The target is a DUF4286 family protein from Alphaproteobacteria: MAEYKLLVLSNPVDGQDEEFNHWYDTVHLPDVLAVDGVVGAERFRLLSGDRWRYLAIYSLECDDPASVEAELMARAGTERMQMSAAFNLSDFFMGSAQSLAPYRPA

The starting binder is an antibody Fv, numbered sequentially along each chain: VH: EVKLVESGGGLVQPGGSLSLSCAASGFDFDIYVMTWVRQPPGKALEWLALIMNYRGYITTEYSASVKGRFTISRDNSQSILYLQMNALRAEDSATYYCTRSFIFRRPLEYWGQGTTLTVSS VL: DIQMTQSPASLSVSVGETVTITCRATKNIKKAVAWYQQKQGRSPQLLVYAASILYDGVPSRFSGSGSGTQFSLRINSLQSEDFGNYYCQHLSEKDSTFGGGTKLEIK

The two are predicted to dock like this:
């Protein structure tokens, strides 16, 4: 098993930030954490740029991060992963990543 | 404009085989969940099978009534959904609908006009 | 396997009345329910998803409610174009079965 990060950049439907964040924190994060291989999550509000308002970073421990993504997509919209009308389906990014190497000043 | 056009229905003997197709246009076919639903004459809708493609990972699910006899597949380069039906029975007689759902929500948003299969001796 | 029991099987009502159709799931499915309308000779059309979210373009006289195992579709001030068949559907990772349908007829 290797360690990866899964990044989700997303926007709420205009004017629905409160519903979006409530659903995300109370319904969505638990449902994502229930997927095998997802071991942690942290959410962020972006402070700069105007493309995305929110970022979720999931920590993955798995053999193949693409299979975790596929399982997440297979559950979305079912009782195992209920989606909110406040999530802008036309405007999100999801992708996994692996560290290339930490860089620190000498 | 989203369009779904089913074809391939007809008259088949019990035990026979038939392949249905659904030509899709007006959307990026690769990223959508596609579903077959049937309706026997005068009866309720029956969900049959779905197929999802996520970056090359294919997921399929079948109802118990058709599992092992029917195979759902898709050709993403041509935007065609297929249903291969084997070991056909009289109770498979129905109008067959091709449907497209939301990417994440799986309710059936767009429906074709249907193609009719009759299984009789 | 999750089954949806839809009732009533048929209903005879007059234009302007309020109608409620119900579905019961054999297992807690939270809000994973959709509702469809099918007019005679036509393909079904989506009305409601996630139990209570109205699909774009559907008149506001339609509404969905429920959670867990009990769900309802309500039609206020029924119009002549609302007659036809109505179906609920549960949305599961493994299957997505429909209820048996409700035929809505003019009295």

All structures and binding effects described here are predicted by computation, and none is measured.

The first mutant combines heavy-chain R55M, Y57F and R106L with light-chain A32M. Heavy-chain Arg55 forms a salt bridge with target Glu69 and a hydrogen bond to the backbone of target Met94. Heavy-chain Tyr57 and Arg106 hydrogen-bond to the target's Asp64 and Ala74 backbone, respectively, and light-chain Ala32 rests against target Glu79. With these edits, the complex is predicted to form far less readily, so the starting design remains the incumbent. No reliable pose emerges. The heavy-chain edits all remove hydrogen-bonding groups, a plausible cause, but no single edit can be blamed.

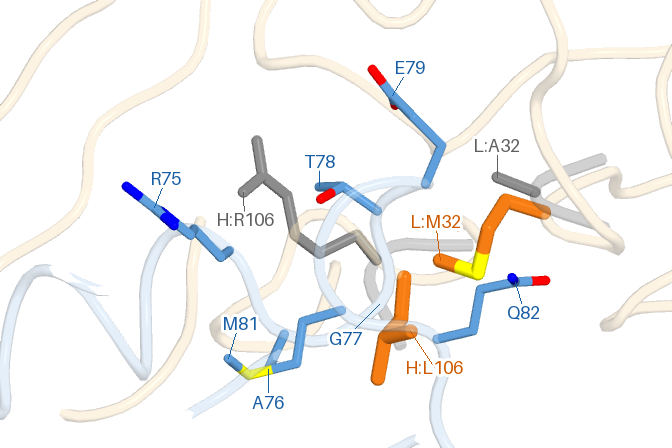
Heavy-chain R106L and light-chain A32M are overlaid on the incumbent's pose near target Arg75 to Glu79, with old side chains gray, new ones orange and target residues blue. Each close-up shows one of several predicted models, with close polar atoms joined by dashes; a bond that most other predictions lack is treated as absent in the text.

Light-chain S92Y enlarges a CDR-L3 serine that only grazes target Thr78 and Glu79. Predicted binding deteriorates, and the serine stays. The tyrosine lies against target Glu79 and Gln82, but light-chain Lys30 and Lys31 lose their hydrogen bonds to those same residues, and light-chain Glu93 comes near the like charge of target Glu79. The ring seems to gain its contacts at its neighbors' expense.

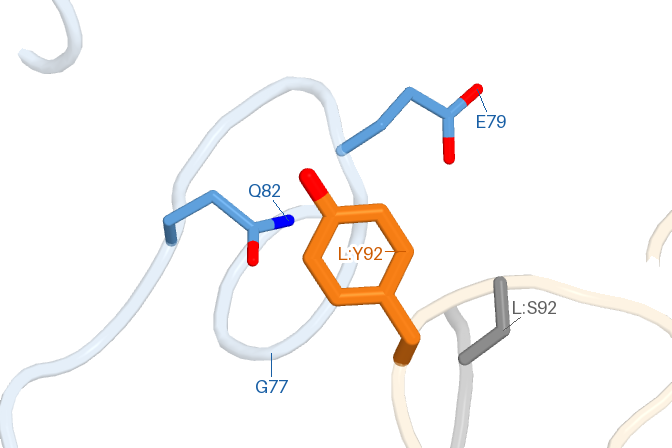
Light-chain S92Y is shown near target Gly77, Glu79 and Gln82, with the old binder overlaid on the new pose.

Heavy-chain F104M alters a CDR-H3 residue nestled among target Met73, Ala76, Met83, Phe87, Leu89 and Phe92, its backbone hydrogen-bonded to that of target Gly77. In the model, F104M appears to improve binding, and this mutant becomes the incumbent. Methionine keeps these contacts except the one with target Phe87. Since it adds none, the contacts alone do not explain the gain, though a flexible side chain may fit this hydrophobic pocket more comfortably than a rigid ring.

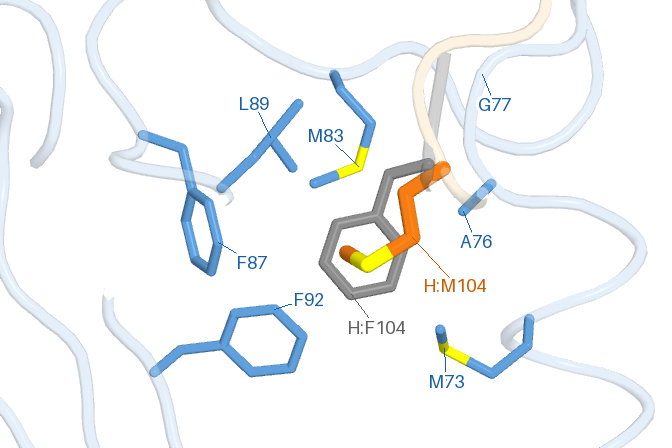
Heavy-chain F104M is shown among target Met73, Met83, Phe87, Leu89 and Phe92.

Light-chain K30Q removes the charge from a CDR-L1 lysine that hydrogen-bonds to the backbone of target Glu79 and leans on target Gln82. If the binder takes on this edit, its engagement with the target is expected to be severely impaired, so the lysine is retained. The pose shifts, leaving the glutamine skimming target Met83, Ser84 and Ala85. Heavy-chain Arg55 loses its bond to target Met94, and heavy-chain Met104 leaves target Met73. A long, positive side chain here may help hold the whole Fv in register.

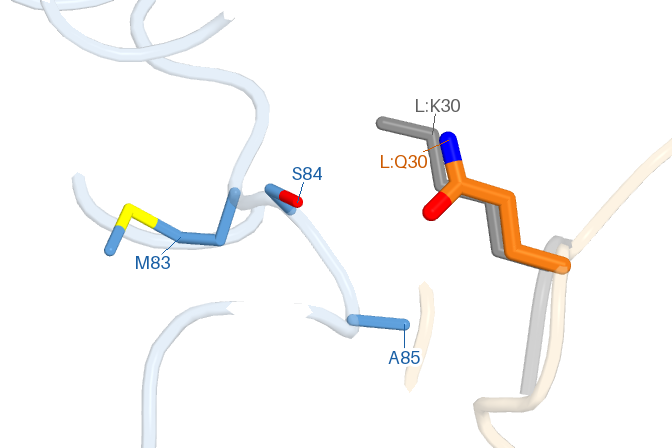
Light-chain K30Q is shown near target Met83, Ser84 and Ala85, with the old binder overlaid on the new pose.

Heavy-chain R55L places a hydrophobic residue in CDR-H2, where arginine pairs with target Glu69 and bonds to the target's Met94 backbone. The complex is predicted to form less readily, and the edit is dropped. Leucine makes only glancing contact with target Ala66 and Glu69. Its side chain offers neither a charge nor a hydrogen-bond donor, which probably accounts for the loss.

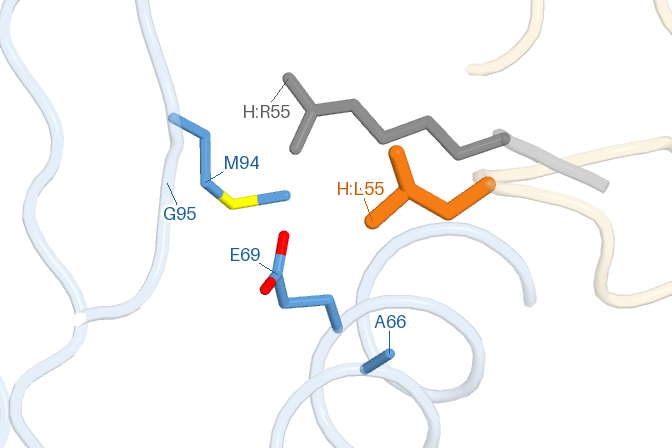
Heavy-chain R55L is shown with target Ala66, Glu69, Met94 and Gly95.

Heavy-chain R55E reverses the charge of the same partner of target Glu69. Computed binding deteriorates sharply, and the arginine again stays. The new carboxylate sits close to that of target Glu69, and some CDR-H3 contacts with target Met73 and Leu89 disappear. Comparison with leucine suggests why the penalty is larger: a neutral residue merely forfeits an attraction, whereas an acidic one adds repulsion.

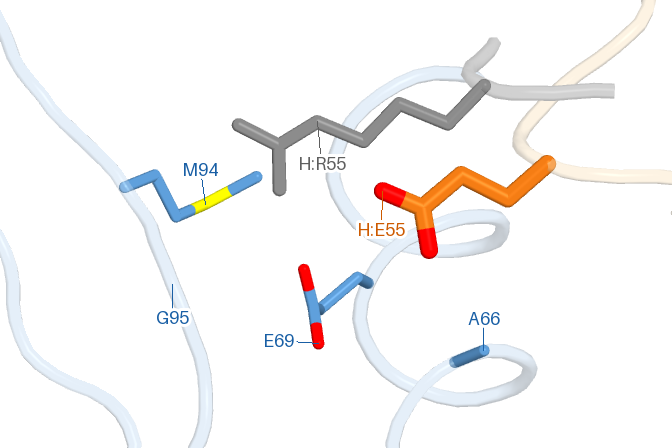
Heavy-chain R55E is shown with target Ala66, Glu69, Met94 and Gly95.

Heavy-chain R106K changes a CDR-H3 arginine that, in the incumbent, bonds to the backbone of target Ala74 and lies along target Gly77 and Thr78. The edit appears to have little effect on predicted binding and is not adopted. Lysine bonds to the backbone of target Met73 instead and touches target Ala74 and Gly77. Either long, positive donor seems able to reach the carbonyls at the end of this target helix.

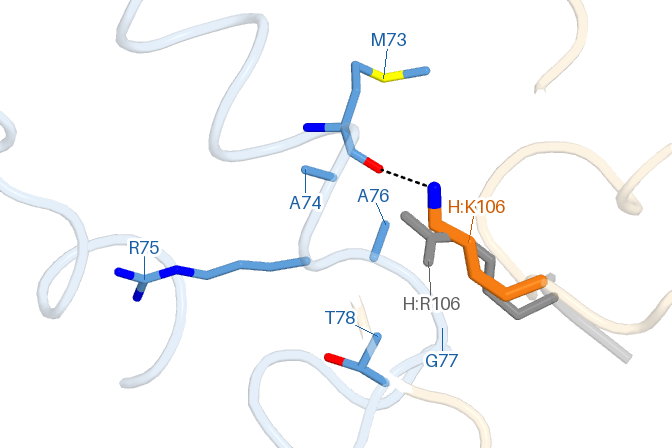
Heavy-chain R106K is shown beside the target stretch from Met73 to Thr78.

Heavy-chain I103V trims a carbon from a side chain that touches target Met73. With this edit, modelled engagement is essentially preserved, and the incumbent stands. Valine still reaches target Met73, so the extra carbon probably contributes little.

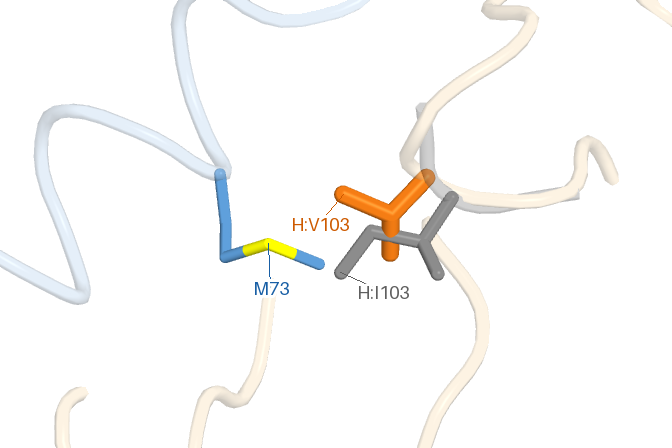
Heavy-chain I103V is shown beside target Met73.

The next mutant combines heavy-chain Y54W, Y57H, I103Y and R106F. Heavy-chain Tyr54 hydrogen-bonds to target Glu69 and covers target Ala70, Met73 and Met94. The other original residues engage the target around Asp64, Met73 and Ala74, respectively. The complex is predicted to form far less readily, and all four edits are discarded. Tryptophan and histidine keep the hydrogen bonds of the tyrosines they replace, while the phenylalanine gives up the bond to target Ala74 and meets target Leu89. Heavy-chain Tyr103 spreads onto target Ala76, Met83 and Leu89, as heavy-chain Met104 loses target Met83 and its backbone bond to target Gly77. Crowding in CDR-H3 is a reasonable guess, although the edits cannot be separated.

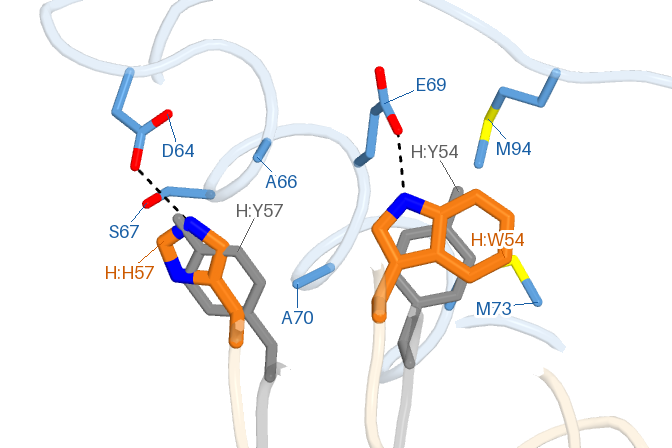
Heavy-chain Y54W and Y57H are shown with target Asp64, Ala66, Glu69, Met73 and Met94.

Heavy-chain R106Q puts a shorter, neutral donor in place of the arginine bonded to the target's Ala74 backbone. Predicted binding deteriorates, and the edit is set aside. Glutamine hardly meets the target, and heavy-chain Arg105 takes over the bond to target Ala74. Meanwhile, heavy-chain Met104 and Arg55 lose their bonds to the target backbone. Given that lysine is tolerated, charge and reach at this position probably help keep the loop seated.

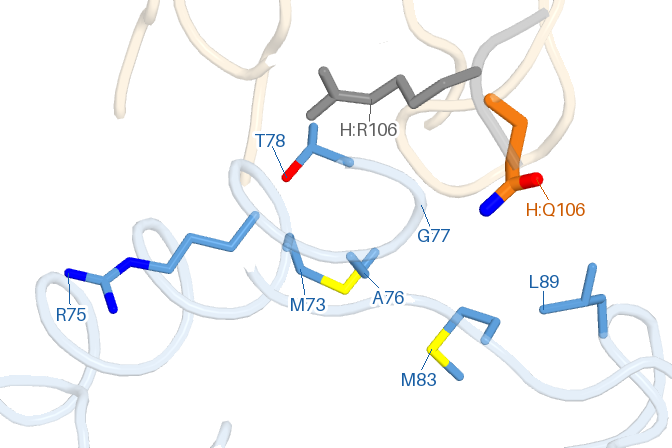
Heavy-chain R106Q is shown with target Ala76, Gly77, Thr78, Met83 and Leu89.

Heavy-chain Y54G deletes the side chain that bonds to target Glu69 and covers target Ala70, Met73 and Met94. In the prediction, Y54G appears to impair binding greatly, so the tyrosine is kept. The mutant cannot be placed on the target with confidence. Glycine offers neither the ring's surface nor its hydroxyl, and it may also loosen CDR-H2.

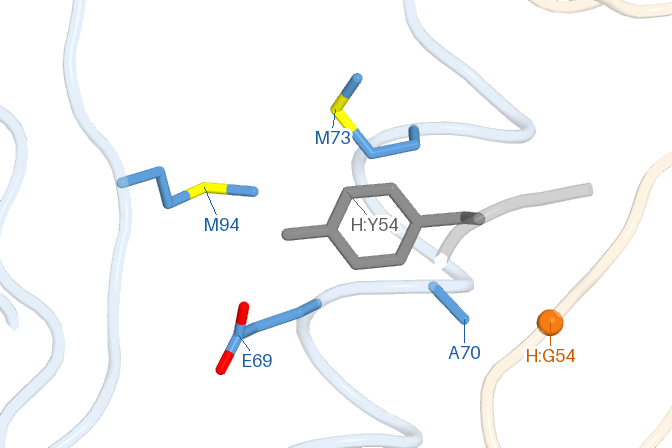
Heavy-chain Y54G is overlaid on the incumbent's pose near target Glu69, Ala70, Met73 and Met94.

Heavy-chain I103R introduces a charge where isoleucine rests on target Met73. If the binder takes on this edit, its engagement is expected to be strongly impaired, and the incumbent is unchanged. The model yields no trustworthy arrangement of the complex. Since valine is tolerated, the likely difficulty is fitting a long, charged group against a hydrophobic surface.

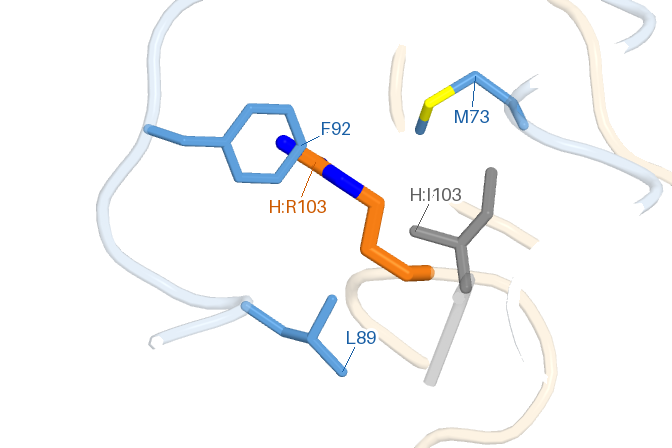
Heavy-chain I103R is shown with target Met73, Leu89 and Phe92.

Light-chain A32I enlarges an alanine lying against target Thr78 and Glu79. The complex is predicted to form about as readily, and the alanine stays. Isoleucine adds contact with target Gln82, but light-chain Lys30 and Lys31 lose their interactions with that residue, and light-chain His90 loses a hydrogen bond to target Glu79. The gain and the losses seem to cancel.

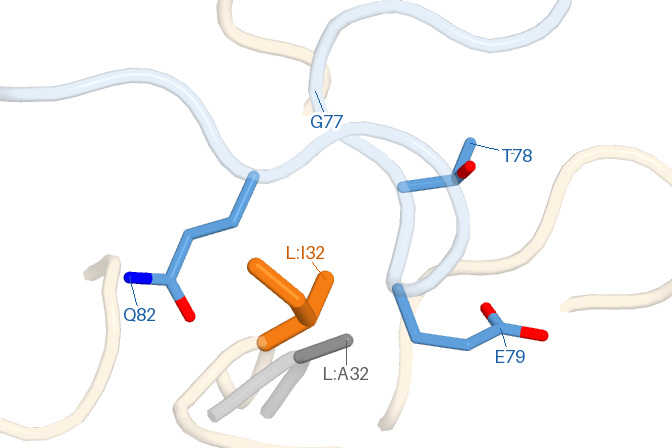
Light-chain A32I is shown with target Gly77, Thr78, Glu79 and Gln82.

Light-chain E93Y replaces a CDR-L3 glutamate that forms a salt bridge with target Arg80 but also sits near the negative charge of target Glu71. Predicted binding improves, and the mutant becomes the incumbent. Tyrosine hydrogen-bonds to target Glu71, lies against target Ala74, Arg75 and Arg80, and bonds through its backbone to target Glu79. Turning a repulsion into a hydrogen bond while covering more surface apparently outweighs the lost salt bridge.

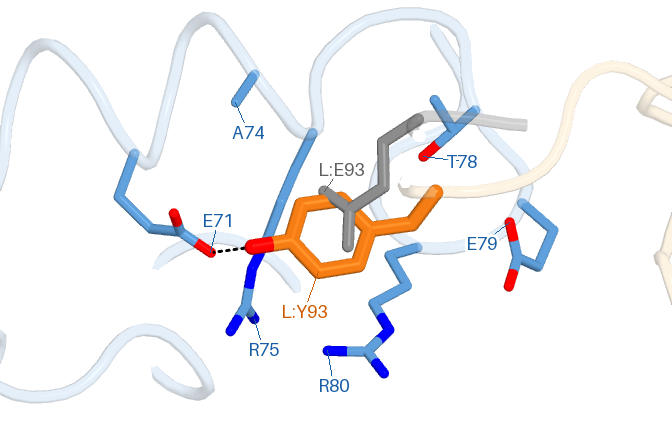
Light-chain E93Y is shown among target Glu71, Ala74, Arg75, Glu79 and Arg80.

Another mutant joins heavy-chain Y54I and M104I with light-chain L91V and Y93D. Heavy-chain Tyr54 bonds to target Glu69, heavy-chain Met104 occupies the hydrophobic pocket, light-chain Leu91 brushes target Gly77 to Glu79, and light-chain Tyr93 bonds to target Glu71. Together the edits appear to impair predicted binding severely, and none is kept. There is no dependable pose to inspect. Losing both tyrosines and returning an acid to the vicinity of target Glu71 could each contribute, but their shares are unknown.

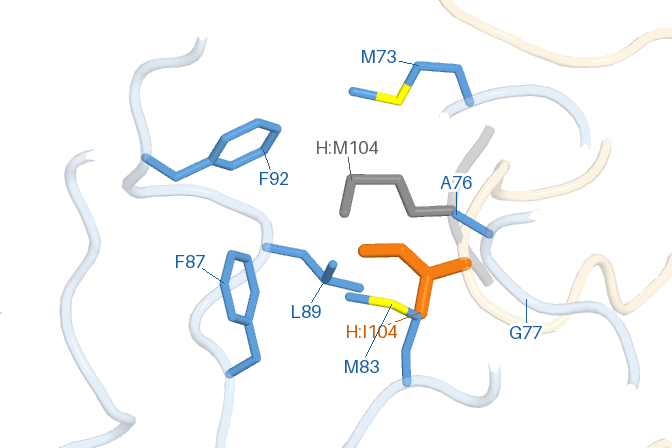
Heavy-chain M104I is overlaid on the incumbent's pose among target Met73, Met83, Leu89 and Phe92.

A further mutant joins heavy-chain M52L and R105S with light-chain K30R and I53L. Heavy-chain Met52 and Arg105 touch target Ala74 and Leu89, respectively. Light-chain Lys30 engages target Glu79 and Gln82, and light-chain Ile53 just reaches target Ala85. With these edits, engagement is predicted to be enhanced, and the mutant becomes the incumbent. Light-chain Arg30 keeps the bond to the target's Glu79 backbone and adds a salt bridge to target Asp31. Heavy-chain Leu52 meets both Met73 and Ala74 of the target, while heavy-chain Ser105 and light-chain Leu53 make only marginal contact. Heavy-chain Ile103 moves from target Met73 to Leu89. The new salt bridge is an appealing explanation, but no mutant isolates it.

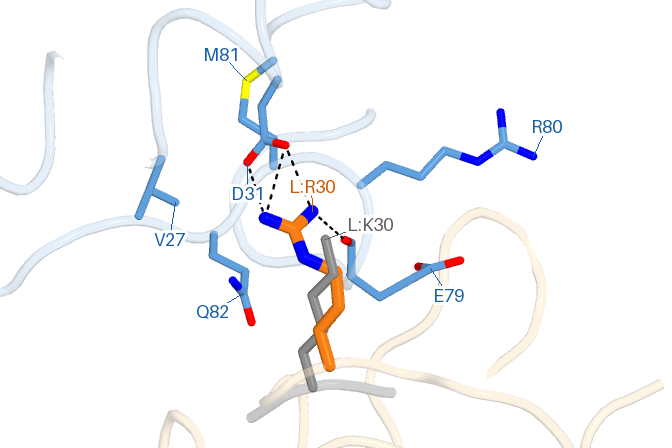
Light-chain K30R is shown with target Val27, Asp31, Glu79 and Gln82.

This incumbent is the best design overall, with predicted binding far better than that of the start. It carries heavy-chain M52L, F104M and R105S and light-chain K30R, I53L and E93Y: VH: EVKLVESGGGLVQPGGSLSLSCAASGFDFDIYVMTWVRQPPGKALEWLALILNYRGYITTEYSASVKGRFTISRDNSQSILYLQMNALRAEDSATYYCTRSFIMSRPLEYWGQGTTLTVSS VL: DIQMTQSPASLSVSVGETVTITCRATKNIRKAVAWYQQKQGRSPQLLVYAASLLYDGVPSRFSGSGSGTQFSLRINSLQSEDFGNYYCQHLSYKDSTFGGGTKLEIK

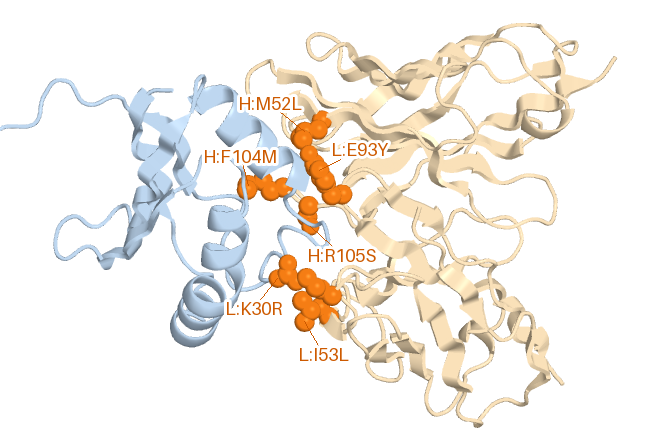
The whole final complex is shown with the target pale blue, the binder pale orange and the side chains that differ from the start as orange spheres.

The predictions favor a binder that grips the target helix around Glu69 to Arg75 and the loop that follows it, with a hydrophobic center and well-matched polar groups around the edge. At the center, they prefer methionine to phenylalanine at heavy-chain position 104, against target Met73 and Phe92. A modest aliphatic residue, isoleucine or valine, suits heavy-chain position 103. Tyrosines at heavy-chain position 54 and light-chain position 93 cover the helix while hydrogen-bonding to target Glu69 and Glu71, respectively.

Around the edge, the predictions favor long, positive donors: arginine at heavy-chain position 55 for target Glu69, arginine or lysine at heavy-chain position 106 for the backbone at the helix end, and a basic residue at light-chain position 30, where arginine can also reach target Asp31. They disfavor neutralizing these positions, placing acids opposite target Glu69 or Glu71, putting arginine at heavy-chain position 103, and stripping away the ring of heavy-chain Tyr54. Extra bulk at light-chain position 32 or 92 brings no predicted gain when it displaces existing hydrogen bonds to target Glu79 and Gln82.